Side-chain swaps in a nanobody against a STAS domain protein

The target is a STAS domain-containing protein from Mycobacteriaceae: MTFRRPRTRRRHRDRARFVCRVEHSTTIVAVRGDIDGSNAYDLLQEARGRTVIRHAPLILDLTAVTFLGADGLRTLLAISRRHASTAPPWIVVPGRAASRLLQIGDTARQIPTAESVHEALTILFWDDLVNG

The starting nanobody, numbered sequentially along its chain: QVQLVESGGGLVQPGGSLRLSCAASGFILSDRVSSWVRQAPGEGFEWVSSIHEDGTIKDGDSAKGRFTTSRDDAKNTLYLQMSNLQPEDTGVYYCATLDRIGGWYSGISWGQGTQVTVSS

Folding the sequences together gives this model.
Amino acid sequence: MTFRRPRTRRRHRDRARFVCRVEHSTTIVAVRGDIDGSNAYDLLQEARGRTVIRHAPLILDLTAVTFLGADGLRTLLAISRRHASTAPPWIVVPGRAASRLLQIGDTARQIPTAESVHEALTILFWDDLVNG
Amino acid sequence: QVQLVESGGGLVQPGGSLRLSCAASGFILSDRVSSWVRQAPGEGFEWVSSIHEDGTIKDGDSAKGRFTTSRDDAKNTLYLQMSNLQPEDTGVYYCATLDRIGGWYSGISWGQGTQVTVSS
Repeated sequence: MTFRRPRTRRRHRDRARFVCRVEHSTTIVAVRGDIDGSNAYDLLQEARGRTVIRHAPLILDLTAVTFLGADGLRTLLAISRRHASTAPPWIVVPGRAASRLLQIGDTARQIPTAESVHEALTILFWDDLVNG
Repeated sequence: QVQLVESGGGLVQPGGSLRLSCAASGFILSDRVSSWVRQAPGEGFEWVSSIHEDGTIKDGDSAKGRFTTSRDDAKNTLYLQMSNLQPEDTGVYYCATLDRIGGWYSGISWGQGTQVTVSS
């Protein structure tokens, strides 16, 4: 007489997927699903692997993220700290879910954002024009 | 509230000159990279020029030799002095700025644009 568990399912953690592509010499890492304590480290490793190895600008596309928890925020802040002024530029496209958390949790304004991947690419293009 | 307002556009004959202005409010213009961007009818945006926070200017191909970008920090205003205008320069001219967060660029603010028409 054993029942399976209810709705507080861990399926959300298992459905975070990372897709990488390159546009205009910029690495775009798109994330779908939920980011919490079970997969926040994977997000950090994807960001590190693309940025550190390639030394190319990075866009973290979180527009398909349905939930970003406190561990996800800590990961974004850790990426910001490791990408000091000598690192390649980076931008987060947060989407609705991540925007809400960033408004509350990134009070020191350490995480650069754009409203869309197109805007992020435009910003990085202008950065390269003026600083490259 | 960040705001950019362009002015100075109008109708001019080929070979003529115009000075565009972009008045900024809600932020200090010299704290940001600022750019002039234009759009001809039915076409995409074309980068015209940029001025860095430190005053360094980078010009696009269309601006070299004919257009001069400047910034008046006391008036918090960006300028584009255009000379020897040709029909190909017709379009809407926008100013835009990049916000800066933690040493990174983050977000773009756009003005509403000012129309420049070069026609006989």

Every structure and binding outcome here comes from prediction, not measurement.

1. Is the nanobody's Leu98→Met/Tyr105→Asn mutant predicted to bind worse? Result: Yes, far worse, so the starting design remains the parent sequence. In its CDR3 loop, Leu98 rests against target Ile123 and Trp126, while Tyr105 meets target Asp127 and hydrogen-bonds to Asn131. The mutant cannot be placed reliably, and neither swap can be blamed alone.

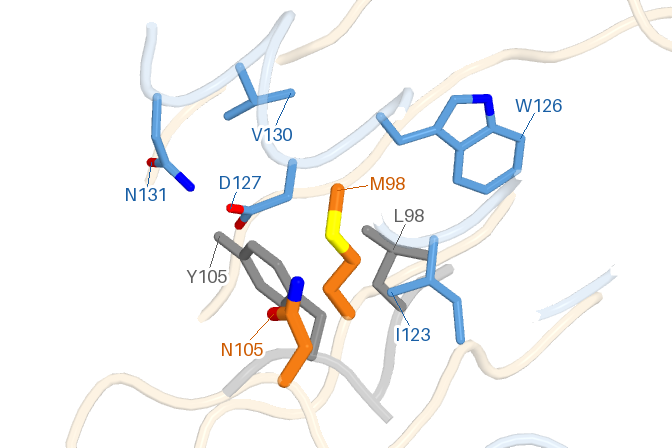
Leu98→Met/Tyr105→Asn near target Ile123, Trp126 and Asp127, with old side chains gray, new ones orange and target residues blue. Dashes in these pictures mark polar contacts in a single prediction; a bond that most other predictions lack is treated as absent in the text.

2. Would Ser35→Arg/Asp99→Glu/Ile101→Leu/Gly102→Ala leave binding unaffected? Result: No, predicted binding drops sharply, and no convincing complex forms. The parent's Ser35 lies against target Trp126, and its Ile101 against target Arg109 and Gln110. A long, charged arginine may crowd the tryptophan, though the other swaps could contribute.

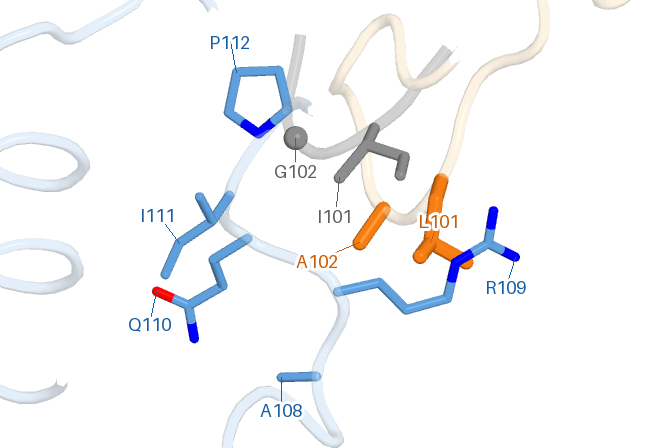
Ile101→Leu/Gly102→Ala overlaid on the parent's pose, beside target Arg109 and Gln110.

3. Is Tyr105→Phe/Ile108→Leu expected to be affinity-enhancing, affinity-reducing or neutral? Result: Strongly affinity-reducing, with no dependable binding position. The parent's Ile108 fits against Glu119, Thr122, Ile123 and Trp126 on a target helix. Leucine shifts that side chain's branch point, while phenylalanine removes a hydroxyl, and either could matter.

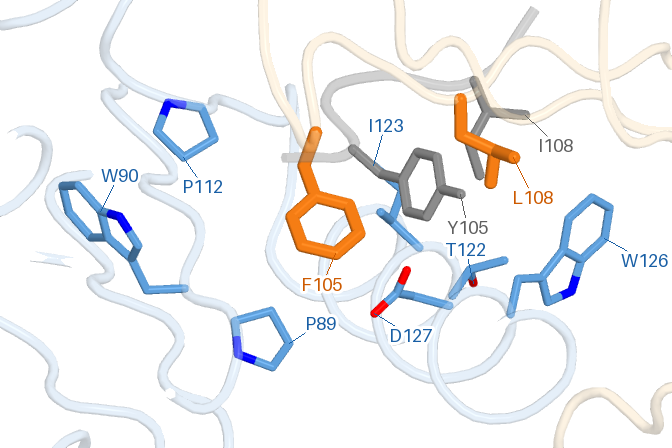
Tyr105→Phe/Ile108→Leu with target Thr122, Ile123, Trp126 and Asp127.

4. Is Val33→Ile/Ile101→Arg/Trp104→Tyr/Ser106→Thr a predicted upgrade over the parent sequence? Result: No, it is a large downgrade, and docking becomes uncertain. Every swap alters a contact residue, including binder Trp104, which spreads across target His83, Pro88, Pro89, Trp90 and Pro112. The new arginine might also repel target Arg109.

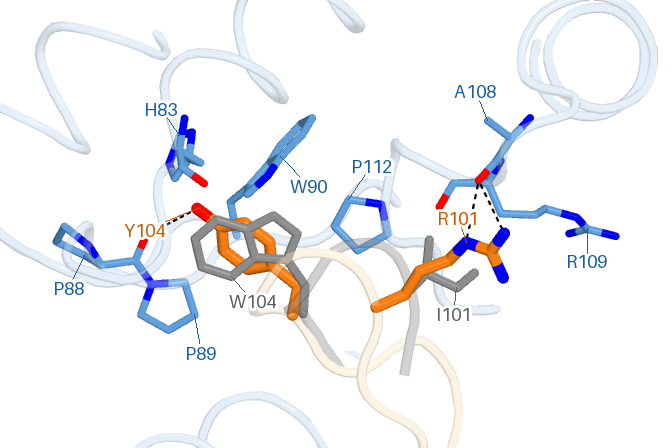
Ile101→Arg/Trp104→Tyr with target His83, Trp90 and Arg109.

5. How does Gly107→Tyr/Ile108→Gly alter recognition of the target? Result: Modelled recognition worsens greatly, leaving no trustworthy arrangement. The parent's Gly107 forms a backbone-to-backbone hydrogen bond with target Thr113. A bulky ring could obstruct that close approach, while glycine at 108 removes the side chain that meets the target helix.

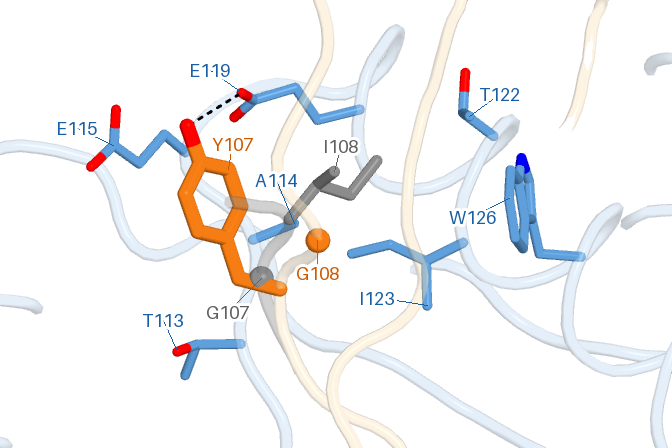
Gly107→Tyr/Ile108→Gly near target Thr113, Glu119 and Ile123.

6. Should we expect Ile101→Tyr/Tyr105→Phe/Ser106→Asp/Gly107→Tyr to bind worse? Result: Yes, much worse, with no reliable fit. The parent's Ser106 leans on target Pro112 and, like its neighbour Gly107, hydrogen-bonds to the target's Thr113 backbone. Adding charge and bulk here plausibly disrupts the pairing.

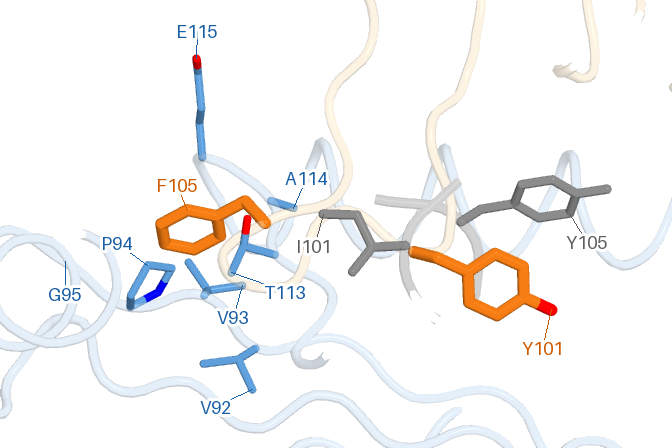
Ile101→Tyr/Tyr105→Phe overlaid on the parent's pose, with target Val92, Pro94 and Thr113.

7. Is it true that Ile101→Val/Tyr105→Phe would leave binding unchanged? Result: No, predicted binding rises, and this becomes the parent sequence. The smaller Val101 keeps target Arg109 and Gln110 and adds Ile111 and Pro112. Binder Gly102 gains a backbone hydrogen bond to target Arg109, suggesting the loop settles closer. Phe105 still meets target Asp127, although binder positions 52 and 105 lose their hydrogen bonds to target Asn131. Since phenylalanine is tolerated here, suspicion in mutant 3 falls on Ile108→Leu.

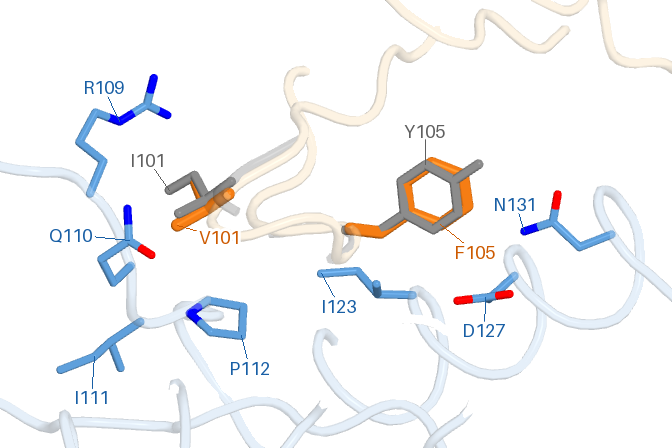
Ile101→Val/Tyr105→Phe with target Arg109 through Pro112, Asp127 and Asn131.

8. Does Ser35→Gly enhance, reduce or preserve predicted affinity? Result: It enhances it, and the swap is carried forward. This CDR1 position only grazes target Trp126, before and after. That tryptophan gains contact with binder Val33 while losing binder Val37, Ile108 and Trp110. Glycine may let the surfaces resettle, but the contacts do not clearly explain the gain.

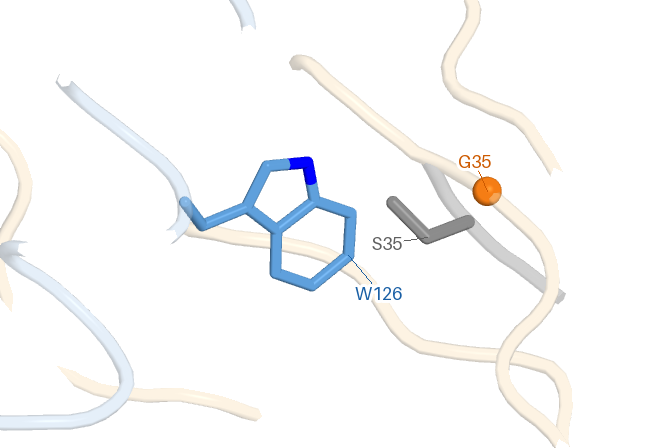
Ser35→Gly beside target Trp126.

9. Does Ser34→Ile/Leu98→Ile/Val101→Leu/Gly107→Ala improve on the parent sequence? Result: No, it is a steep predicted downgrade, without a credible complex. Leucine may be too large where binder Val101 meets target Arg109 through Pro112, and alanine may hinder backbone pairing with target Thr113. Neither effect is isolated.

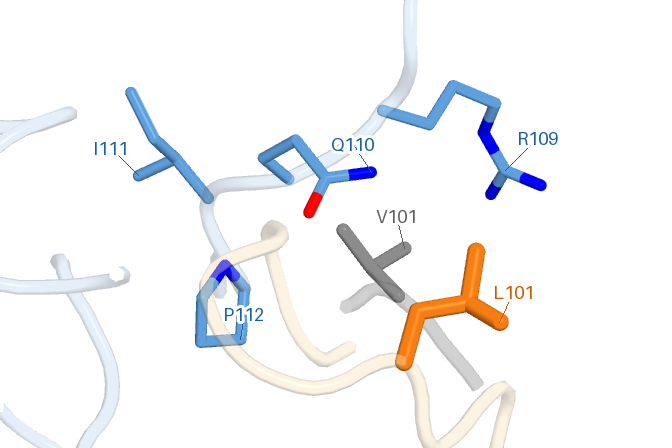
Val101→Leu overlaid on the parent's pose, beside target Arg109 through Pro112.

10. What does His52→Val/Leu98→Val/Asp99→Glu/Trp104→Gln do to recognition? Result: Predicted recognition improves, and all four swaps join the parent sequence. Gln104 covers less surface than tryptophan but stays against target Pro89, Trp90 and Pro112, adding hydrogen bonds to His83 and the Trp90 backbone. Glu99 preserves the salt bridge to target Arg109, Val98 keeps target Trp126 but loses Ile123, and Val52 in CDR2 brushes target Val130. Elsewhere, binder Phe105 and Ile108 pick up target Trp126, while binder Gly102 loses its backbone bond. Glutamine's polar contacts may help, but the credit belongs to the set.

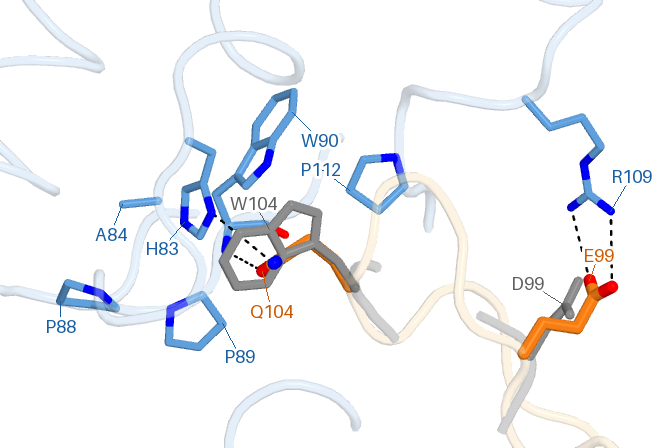
Asp99→Glu/Trp104→Gln with target His83, Trp90 and Arg109.

11. Is the Val52→Ile mutant expected to bind worse? Result: No, about equally, so valine stays. Both side chains only skim target Val130, and the extra carbon apparently finds little to grip.

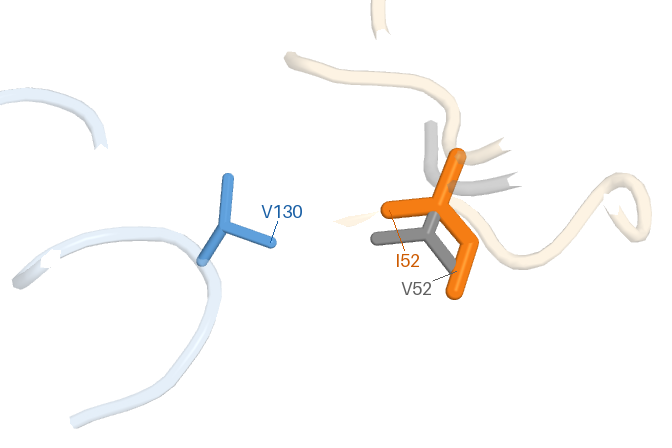
Val52→Ile beside target Val130.

12. Would binding be unaffected by Gly102→Gln/Ile108→Lys? Result: No, it is predicted to fall steeply. Gln102 contacts target Gln110, and Lys108 retains isoleucine's helix contacts while hydrogen-bonding to target Thr122. However, binder Trp47, Val101 and Gln104 lose their packing against target Thr122, Arg109 and Trp90, respectively. The local gains seem to cost the wider fit.

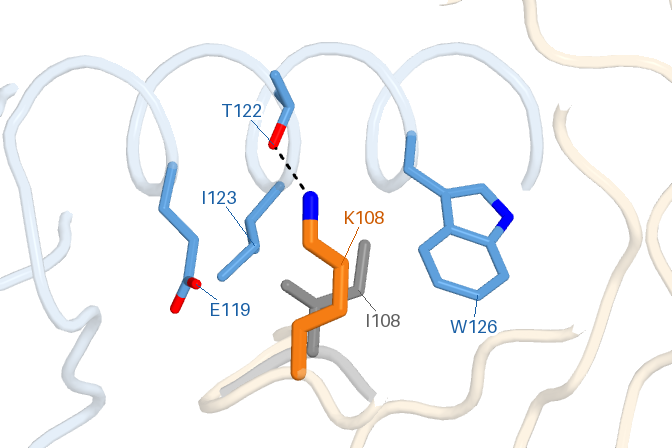
Ile108→Lys with target Glu119, Thr122, Ile123 and Trp126.

13. Is Gly102→Asp/Ser106→Arg modelled as affinity-enhancing, affinity-reducing or neutral? Result: Heavily affinity-reducing, with no clear placement. Arginine may not fit where the parent's small Ser106 meets target Pro112 and Thr113. Aspartate also restricts the loop where glycine lightly touched target Ser80, Arg109 and Gln110.

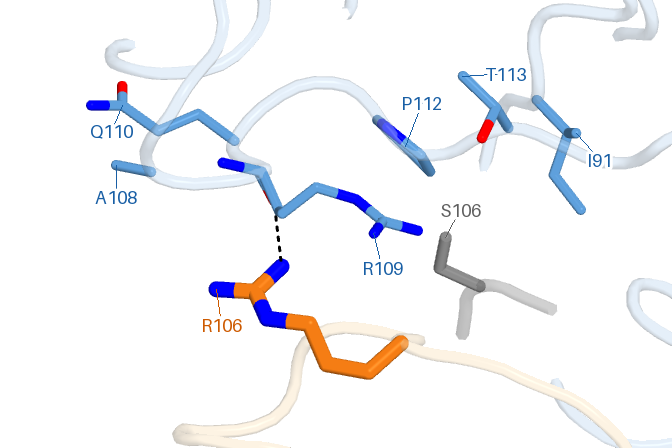
Ser106→Arg near target Ile91, Pro112 and Thr113.

14. Is Ser34→Gly/Arg100→Phe/Gly102→His/Ile108→Leu an upgrade for predicted binding? Result: No, it is a major downgrade, and the complex is uncertain. Leucine again replaces the isoleucine facing target Glu119, Ile123 and Trp126, echoing mutant 3, but the accompanying swaps could equally be responsible.

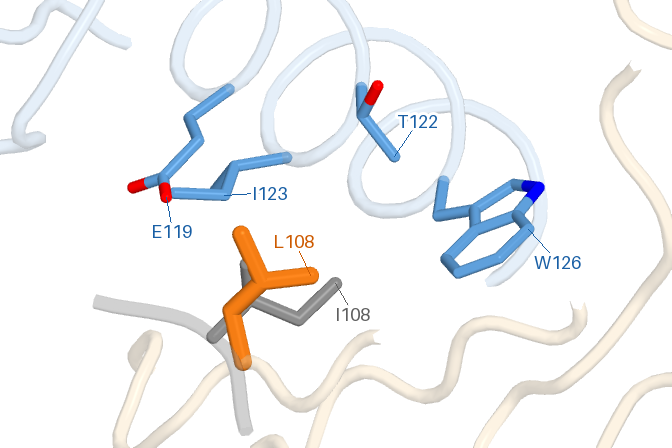
Ile108→Leu with target Glu119, Thr122, Ile123 and Trp126.

15. How does Arg100→Trp change recognition? Result: Computed recognition worsens greatly, and the parent sequence stands. Binder Arg100 makes only glancing contact with target Asn131, yet the mutant has no reliable docking position. The contacts do not explain this, though an effect on CDR3's shape is possible.

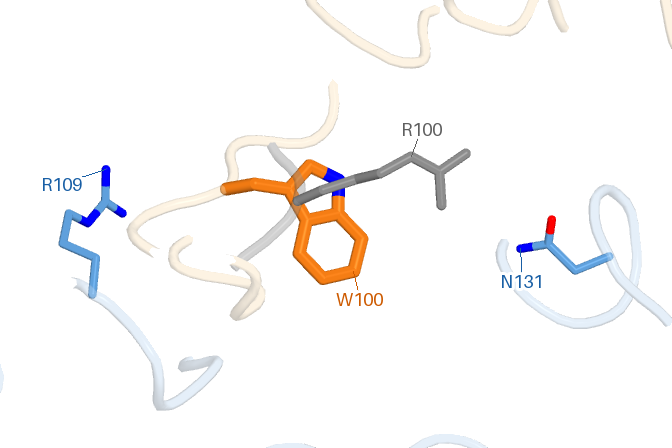
Arg100→Trp overlaid on the parent's pose, with target Arg109 and Asn131.

The best design is mutant 10, predicted to bind far better than the start, with a confidently modelled interface. It carries Ser35→Gly/His52→Val/Leu98→Val/Asp99→Glu/Ile101→Val/Trp104→Gln/Tyr105→Phe.

Its sequence: QVQLVESGGGLVQPGGSLRLSCAASGFILSDRVSGWVRQAPGEGFEWVSSIVEDGTIKDGDSAKGRFTTSRDDAKNTLYLQMSNLQPEDTGVYYCATVERVGGQFSGISWGQGTQVTVSS

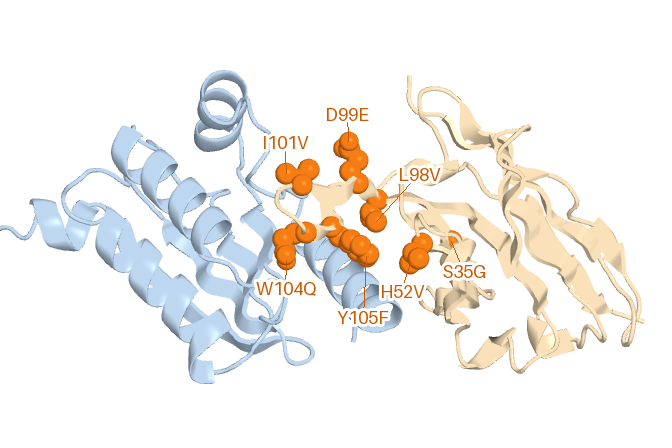
The whole final complex, with the target pale blue, the binder pale orange and side chains that differ from the start as orange spheres.

Against this target, the predictions favor a binder that surrounds the helix residue Trp126 with hydrophobic side chains. The nanobody supplies Val33, Trp47, Ala96, Val98, Phe105 and Ile108, plus a hydrogen bond from Ser50. At nearby binder position 35, glycine is preferred to serine, the only gain traced to a single swap.

Along the target loop from Arg109 to Thr113, they favor a close-fitting CDR3: an acid at 99 to pair with the arginine, a compact valine at 101, and small Ser106 and Gly107 to hydrogen-bond with the target backbone. At binder position 104, glutamine offers both packing and hydrogen bonds around target His83 and Trp90.

The predictions disfavor tryptophan at binder position 100. Less certainly, because these swaps came in groups, they also argue against enlarging binder Gly102, Ser106 or Gly107, placing anything bulkier than valine at 101, or replacing Ile108, even with leucine.